# Changing a minibinder against Arabidopsis 2-ODD-C23.2

The target is homoarginine-6-hydroxylase 2-ODD-C23.2 from Arabidopsis thaliana.

Target sequence: MVIYHRKVVFTYVRAKRFYHFLNIEMVTDFKSLLPVIDISPLLAKCDDFDMAEDAGVVEVVGKLDRACRDVGFFYVIGHGISDDLINKVKEMTHQFFELPYEEKLKIKITPTAGYRGYQRIGVNFTSGKQDMHEAIDCYREFKQGKHGDIGKVLEGPNQWPGNPQEYKDLMEKYIKLCTDLSRNILRGISLALGGSPYEFEGKMLRDPFWVMRIIGYPGVNQENVIGCGAHTDYGLLTLINQDDDKTALQVKNVDGDWIPAIPIPGSFICNIGDMLTILSNGVYQSTLHKVINNSPKYRVCVAFFYETNFEAEVEPLDIFKEKHPRKETSQVAKRVVYGQHLINKVLTTFANLVENS

Starting binder sequence: SEELIKQAEWLLLEVKYLIFQARMLMEQGDLEEARRLLQEATELINKAQEIVDRALKLNPDSEEAKRLLEEVKKLIDRLEQLLEEIKN

Predicted complex (target, then binder):
């Protein structure tokens, strides 16, 4: 198949059947397709102290290494989280966003709610451009005083929808499963970088903060409506659970082309973030991605962000500096204090939100 | 307290890390440093076992504490194996 890089989108829409066809032997210009990685061999051994020597783990680790060196995005299957739970998360999120605006405002984001809660359509901007989505922002909860004056801003409980009552319990179960899944994938990524399985579970990484954005994209009758502007993710790893029936997520590949991330039912889309780029000494690069909406249907996306500990000072890990030395040090650099950056982003986002209300 | 379980989990993670480093040193022929790390891991696993035993005393039905006790036993066996390999 000979295609402009822009025409890859058309081929991709047909690709659920076409992936099977490609396995038979075919077209060499599909390097822009995102990898699909069955991580079940990794999960079967990830708690074993000798996991690094298991043949199934070695194979998954090789696939993770190639995906993270190339596009930094991949589908995860064999992850052990049930289709029922994945679908209920999206179904209940649809139900909440369908409520009257006044009902959604009962959990609106405020400083006194720890900057947790609902944001209406049109108040978010990325790189100065309006994002056409609504959202619920959730953060890991922590005891009052645990993170000092800096963390005081985010103290308090998440504001979960009150109806259905099951929403909170469902989402808390889902968050625990995503936290465990992310940790286990990071053990594979640590091996892929040539470290022990546990390099992302050191003292500043083993009690991870997390962020969840529960996002609704209204249906549109126009082409190319920006649902979310181009960005990279800040943390270590992102797990994306999105509606299966429309392609809106686009990912910038190593050639500089935007390629579609076509939903695969039952999978997560997984990508690496800025903190992983720093920790890996730049071996793995976080990837620009955006959401462009061309569909009249409402679309839900639940994004789970696995981060560092709140107090982490993030710099390249010594083992990865040793195994992957860099000639130029221009990309090193600054030690990043995760919690300070998060709070600055939260406060800036809220100030912009108030100004555009 | 669930704090004991968390503390034990973190100690066991450190033990696993020390075992991995020691195995790498054994492959490189640095047996003196590998032995030192394995002895440090042995001290940590003994501390973790005490903490797990305390957690089971407080809640004998804790599935998490029972799982950690099994992990402790496996790691002790592995440490003994590696220390014996160093003697050869």
């Amino acid at each position: 198949m000979v295609i402009y890089h822009r025409k890859v989108v058309f081929t991709y829409v047909r690709a659920k059947r076409f992936y099977h066809f490609l396995n038979i032997e075919m077209v060499t210009d599909f390097k822009s397709l995102l990898p699909v990685i069955d991580i079940s061999p990794l999960l079967a051994k990830c708690d074993d102290f000798d996991m690094a020597e298991d043949a199934g783990v070695v194979e998954v680790v090789g696939k993770l290494d190639r995906a993270c060196r190339d596009v930094g995005f991949f589908y995860v299957i064999g992850h052990g989280i049930s289709d029922d739970l994945i679908n209920k998360v999206k179904e209940m999120t649809h139900q909440f966003f369908e409520l009257p605006y006044e009902e959604k405002l009962k959990i609106k984001i405020t400083p006194t709610a720890g900057y947790r809660g609902y944001q209406r359509i049109g108040v978010n901007f990325t790189s100065g451009k309006q994002d056409m989505h609504e959202a619920i922002d959730c953060y890991r909860e922590f005891k009052q005083g645990k993170h000092g004056d800096i963390g005081k801003v985010l103290e308090g409980p998440n504001q979960w929808p009150g109806n259905p009552q099951e929403y909170k319990d469902l989402m808390e179960k889902y968050i625990k499963l995503c936290t465990d899944l992310s940790r286990n994938i990071l053990r594979g990524i640590s091996l892929a970088l040539g470290g022990s399985p546990y390099e992302f579970e050191g003292k500043m990484l083993r009690d991870p903060f997390w962020v969840m954005r529960i996002i609704g994209y209204p249906g549109v009758n126009q082409e190319n409506v920006i649902g979310c502007g181009a960005h990279t993710d800040y943390g270590l790893l992102t797990l994306i659970n999105q509606d299966d029936d429309k392609t809106a997520l686009q990912v910038k590949n190593v050639d500089g082309d935007w390629i579609p991330a076509i939903p695969i039912p039952g999978s997560f889309i997984c990508n690496i973030g800025d903190m992983l780029t720093i920790l890996s000494n730049g071996v793995y690069q976080s990837t620009l991605h955006k959401v462009i909406n061309n569909s009249p249907k409402y679309r839900v996306c639940v994004a789970f962000f696995y981060e560092t500990n709140f107090e982490a000072e993030v710099e390249p890990l010594d083992i990865f500096k040793e195994k992957h030395p860099r000639k130029e040090t221009s990309q090193v650099a600054k030690r990043v204090v995760y919690g300070q950056h998060l709070i600055n982003k939260v406060l800036t986002t809220f100030a912009n939100l108030v100004e555009n209300s | 307290s669930e704090e004991l379980i968390k503390q034990a989990e973190w100690l066991l993670l450190e033990v696993k890390y020390l075992i991995f480093q020691a195995r790498m040193l054994m492959e490189q022929g640095d047996l003196e440093e590998a032995r030192r790390l394995l002895q440090e891991a042995t001290e940590l696993i003994n501390k973790a076992q005490e903490i797990v035993d305390r957690a089971l005393k407080l809640n004998p039905d804790s599935e998490e504490a029972k799982r950690l006790l099994e992990e402790v036993k496996k790691l002790i066996d592995r440490l003994e194996q590696l220390l014996e390999e160093i003697k050869n």

However plausible, the structures and binding effects described here are predictions, not measurements.

## Step 1

Problem: Label the binder variant Q21->E + K74->R as a gain, a loss or neutral for predicted binding.

Solution: Neutral. Neither position 21 (helix 1) nor 74 (helix 3) touches the target steadily, before or after. The starting design remains the baseline.

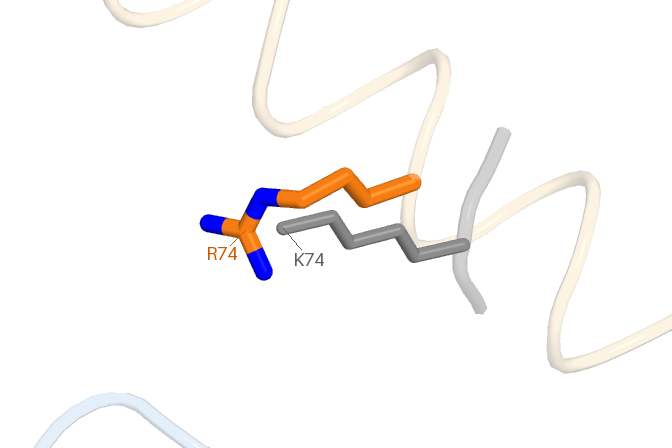
K74->R, with no target residue near enough to draw; close-ups show old side chains in gray, new ones in orange and target residues in blue. Throughout, dashed lines are the polar contacts of just the one model drawn; some don't hold up in repeat predictions, and the text doesn't count them.

## Step 2

Problem: Is predicted binding preserved, improved or reduced following Q21->E + Q81->R?

Solution: Reduced, so the baseline stands. Position 81, on helix 3, lacks steady target contact with either side chain, as does 21. The contacts do not explain the loss.

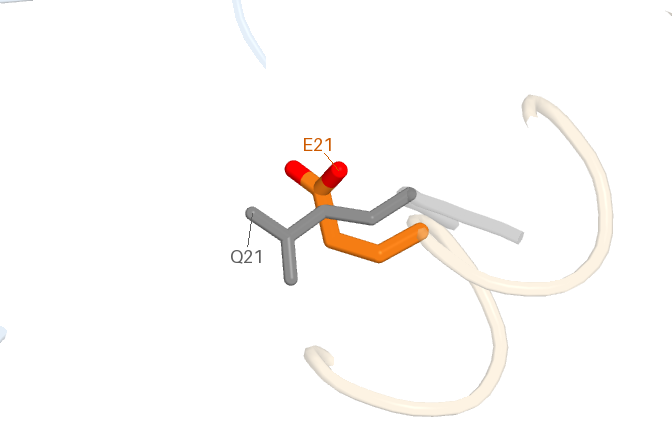
Q21->E, with no target residue close enough to show.

## Step 3

Problem: Would Q21->L hurt how this binder sticks to the target?

Solution: No, it is predicted to have no real effect. Hydrophobic leucine, like polar glutamine, finds no lasting partner on the target, and the change is dropped.

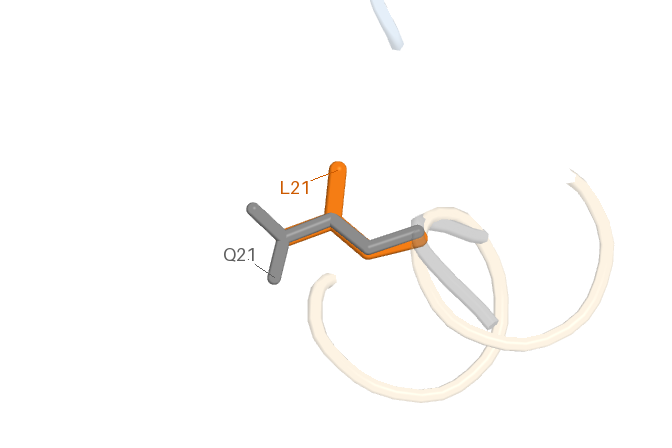
Q21->L, with no target residue in drawing range.

## Step 4

Problem: How does I19->F + Q21->E affect the binder's recognition of the target?

Solution: Predicted recognition improves slightly, and both changes enter the baseline. Neither helix 1 position gains a steady contact, so the cause is unclear.

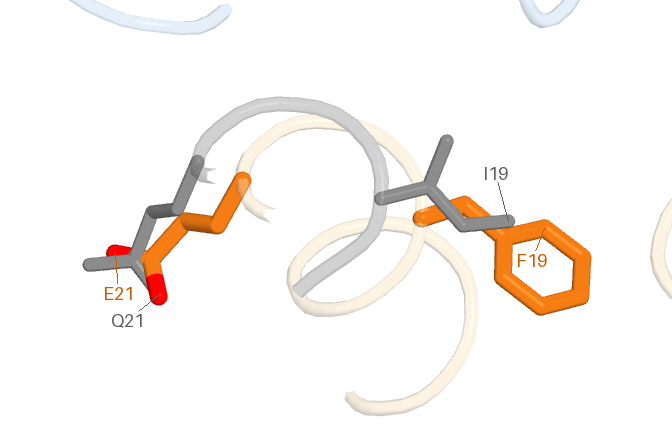
I19->F + Q21->E, with no target residue near enough to draw.

## Step 5

Problem: Might E9->W + F19->I make this a weaker binder?

Solution: Yes, it is predicted to be weaker, and the baseline stays. On helix 1, W9 grazes target R183 and R187, whereas E9 has no steady contact. Position 19 stays disengaged. Removing a negative charge near two arginines may be costly, but neither change is isolated.

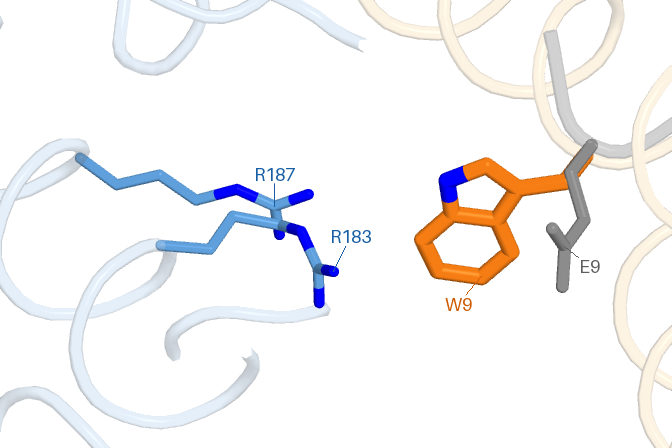
E9->W beside target R183 and R187.

## Step 6

Problem: Label F19->I + L75->F as a gain, a loss or neutral for predicted binding.

Solution: Neutral, so neither is kept. I19 and F75 (helix 3) both gain hydrophobic contact with target F49. However, binder R78 loses its salt bridge to target D50, and binder E71 approaches the similarly negative target D47. These effects may cancel.

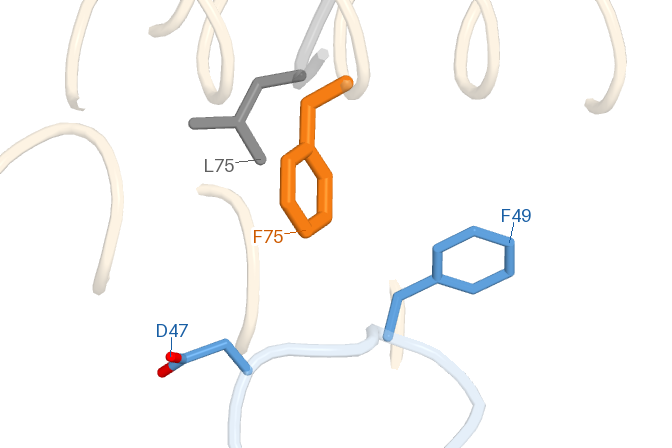
L75->F beside target D47 and F49.

## Step 7

Problem: Does F19->I + R67->E preserve, improve or reduce predicted binding?

Solution: It reduces it, leaving the baseline in place. Neither 19 nor 67 (helix 3) contacts the target steadily, and binder R78 again loses target D50. That bridge also disappears in neutral step 6, so it is at most a partial explanation.

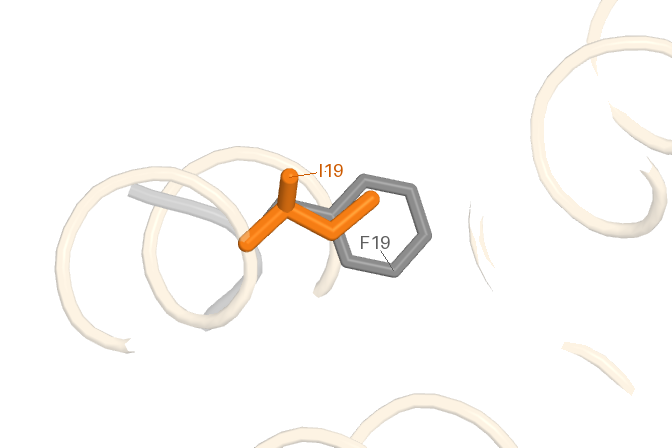
F19->I, with no target residue close enough to show.

## Step 8

Problem: Would F19->I + F20->Y hurt the binder's hold on the target?

Solution: No, it is predicted to help slightly. The baseline now carries I19, Y20 and E21. On helix 1, either ring at 20 rests against target S196 and P197, while 19 has no steady partner. Aromatic rings suit proline, but these unchanged contacts leave the gain unexplained.

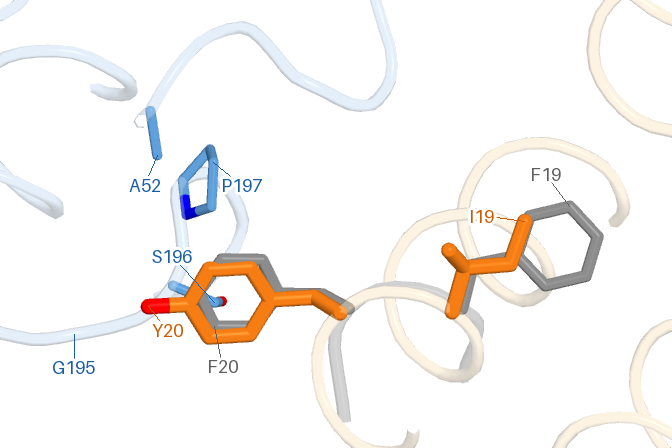
F19->I + F20->Y with target A52, G195, S196 and P197.

## Step 9

Problem: What does Y20->F + M24->L do to recognition of the target?

Solution: Predicted recognition suffers slightly, and the baseline holds. F20 still lies against target S196 and P197, and position 24 (helix 1) makes no steady contact either way. A mild preference for tyrosine would fit step 8, though M24->L could equally be responsible.

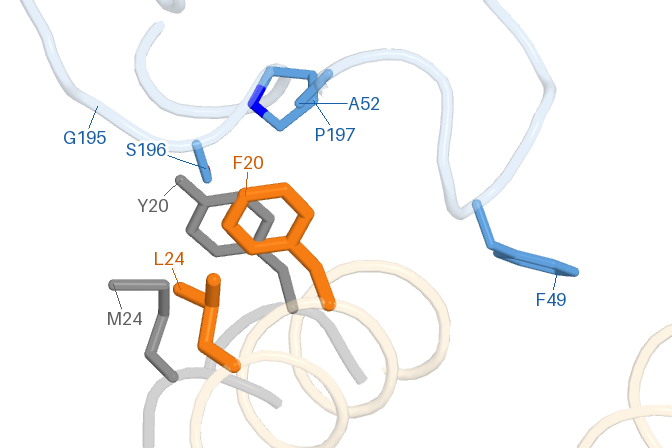
Y20->F + M24->L with target F49, A52, G195, S196 and P197.

## Step 10

Problem: Can you tell whether Y20->F + E21->W weakens the binder?

Solution: It is predicted to be stronger, in fact, and both changes join the baseline. E21 sits near target E199, negative beside negative, whereas W21 lies against target G195, S196 and I319. Position 20 keeps its partners, and binder L13 loses contact with target R206. Since Y20->F accompanies a slight loss in step 9, trading repulsion for packing at 21 is a plausible explanation, though it is not tested alone.

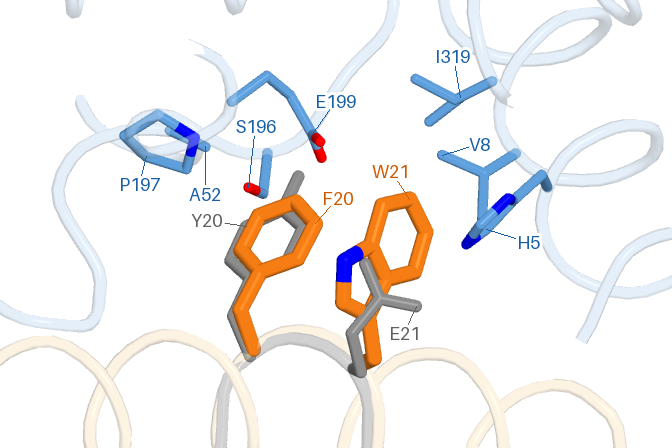
Y20->F + E21->W near target S196, P197, E199 and I319, with the old binder overlaid on the new pose.

## Step 11

Problem: Label L13->Y + W21->E as a gain, a loss or neutral for predicted binding.

Solution: A large loss, so the baseline is retained. There, L13 (helix 1) meets target Y198 and E201, and W21 meets target G195, S196 and I319. The variant cannot be placed reliably on the target, so its contacts are unknown. Tyrosine may be too bulky at 13, and E21 may restore the repulsion.

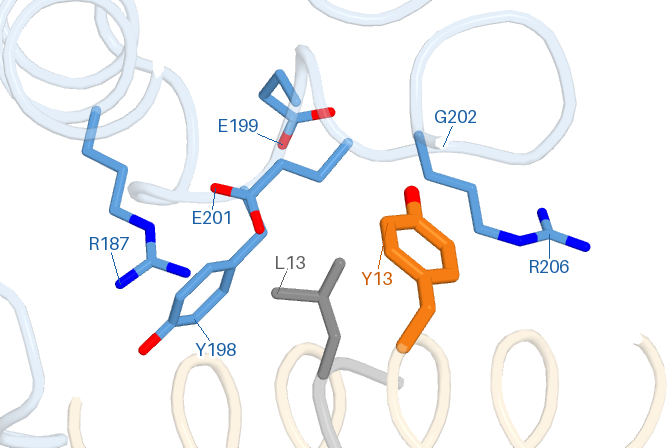
L13->Y with target R187, Y198, E201 and R206.

## Step 12

Problem: Is predicted binding preserved, improved or reduced following L13->V + W21->Y + L75->A?

Solution: Greatly improved, and all three enter the baseline. Y21 gives up tryptophan's contacts with target G195 and I319, but stays against S196 and forms hydrogen bonds to its backbone and to target E199. V13 keeps target Y198 and E201, and A75 keeps target F49.

Elsewhere, binder K16 gains a hydrogen bond to the backbone of target D47, binder I19 meets target F49, and binder R23 forms a salt bridge with target D50. Binder Y17 leaves target S196. Smaller side chains at 13 and 75 may let the helices settle closer, but no single change can be credited.

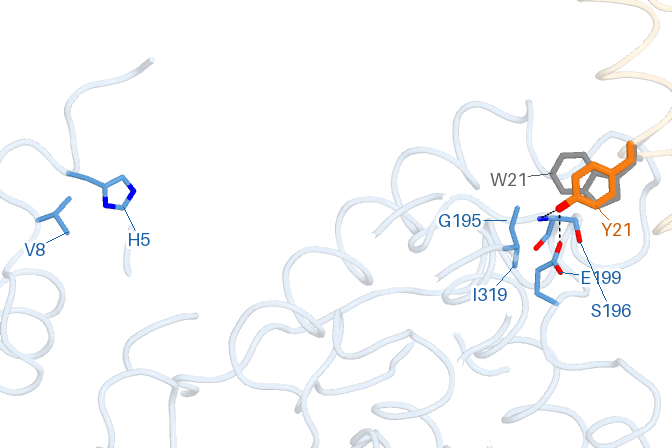
W21->Y with target G195, S196, E199 and I319.

## Step 13

Problem: Would V13->Y + K74->E hurt how the binder sticks?

Solution: Yes, it is predicted to hurt badly, and both changes are dropped. Y13 trades target Y198 and E201 for packing and a hydrogen bond with target R183. Binder E14 and K16 gain salt bridges to target R206 and D47 respectively, so new contacts need not mean improvement. Position 74 only brushes target F49 either way. Together with step 11, this suggests tyrosine fits poorly at 13, although neither step isolates it.

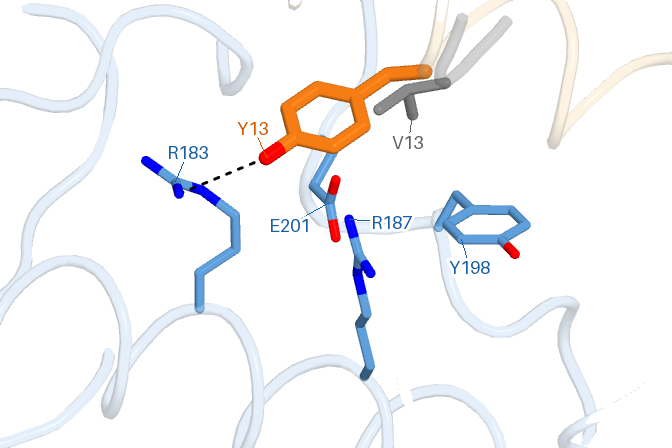
V13->Y with target R183, R187, Y198 and E201.

## Step 14

Problem: Can you work out the effect of Y17->M + F20->Y on recognition?

Solution: Predicted recognition looks essentially the same, so the baseline stays. M17 (helix 1) keeps target Y198 and adds E199, while Y20 adds target G195. Binder E64 gains a salt bridge to target K176, but binder Y21 loses its hydrogen bond to the backbone of target S196, perhaps offsetting the additions.

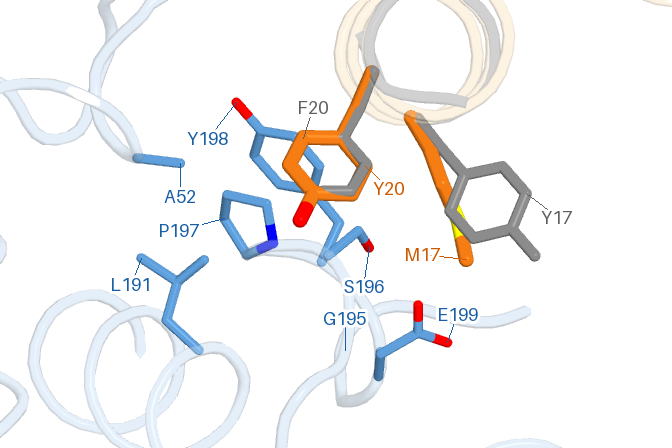
Y17->M + F20->Y with target G195, S196, P197, Y198 and E199.

## Step 15

Problem: Might V13->L + I19->L + K74->L make this a weaker binder?

Solution: Yes, it is predicted to be weaker, and the baseline stands. L13 retains target Y198 and E201, L19 retains target F49, and L74 only skims that ring. However, binder W10 loses its hydrogen bond to the backbone of target R206, binder Y17 leaves target Y198, and binder R23 loses its bridge to target D50. Altered side-chain shapes may shift helix 1.

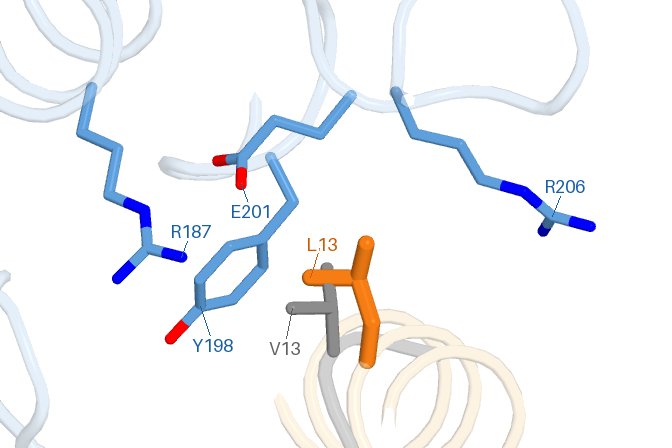
V13->L with target R187, Y198, E201 and R206.

## What this target wants

The best design comes from step 12 and differs from the start by L13->V + Q21->Y + L75->A. It is predicted to bind far better, through a confidently modelled interface.

Final binder sequence: SEELIKQAEWLLVEVKYLIFYARMLMEQGDLEEARRLLQEATELINKAQEIVDRALKLNPDSEEAKRLLEEVKKAIDRLEQLLEEIKN

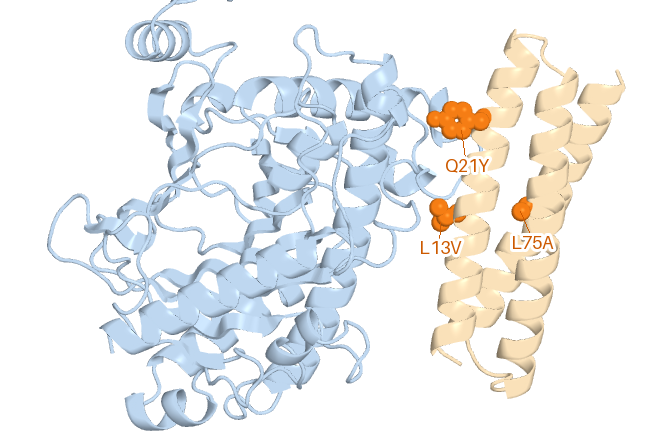
The final complex, with the target pale blue, the binder pale orange and side chains that differ from the start as orange spheres.

The predictions favor an interface carried mainly by helix 1. Binder W10 lies against target R206 and D207, binder V13 and Y17 against target Y198, and an aromatic ring at 20 against target S196 and P197. Methionine at 17 with tyrosine at 20 appears tolerated. At 21, the favored designs carry a ring, with tyrosine able to hydrogen-bond to target S196 and E199.

Target F49 gathers binder K16, I19, A75 and R78. Beside this patch, positive side chains suit the target's acids: binder R23 pairs with D50 and E53, and binder R78 with D50. Binder W10, K16, R23 and R78 are never varied, so their roles rest on modelled contacts alone.

With the caution that most changes come in groups, the predictions favor small hydrophobic side chains at 13 and 75 alongside Y21. They argue against tyrosine at 13 and against a negative charge at 21 when it sits beside target E199.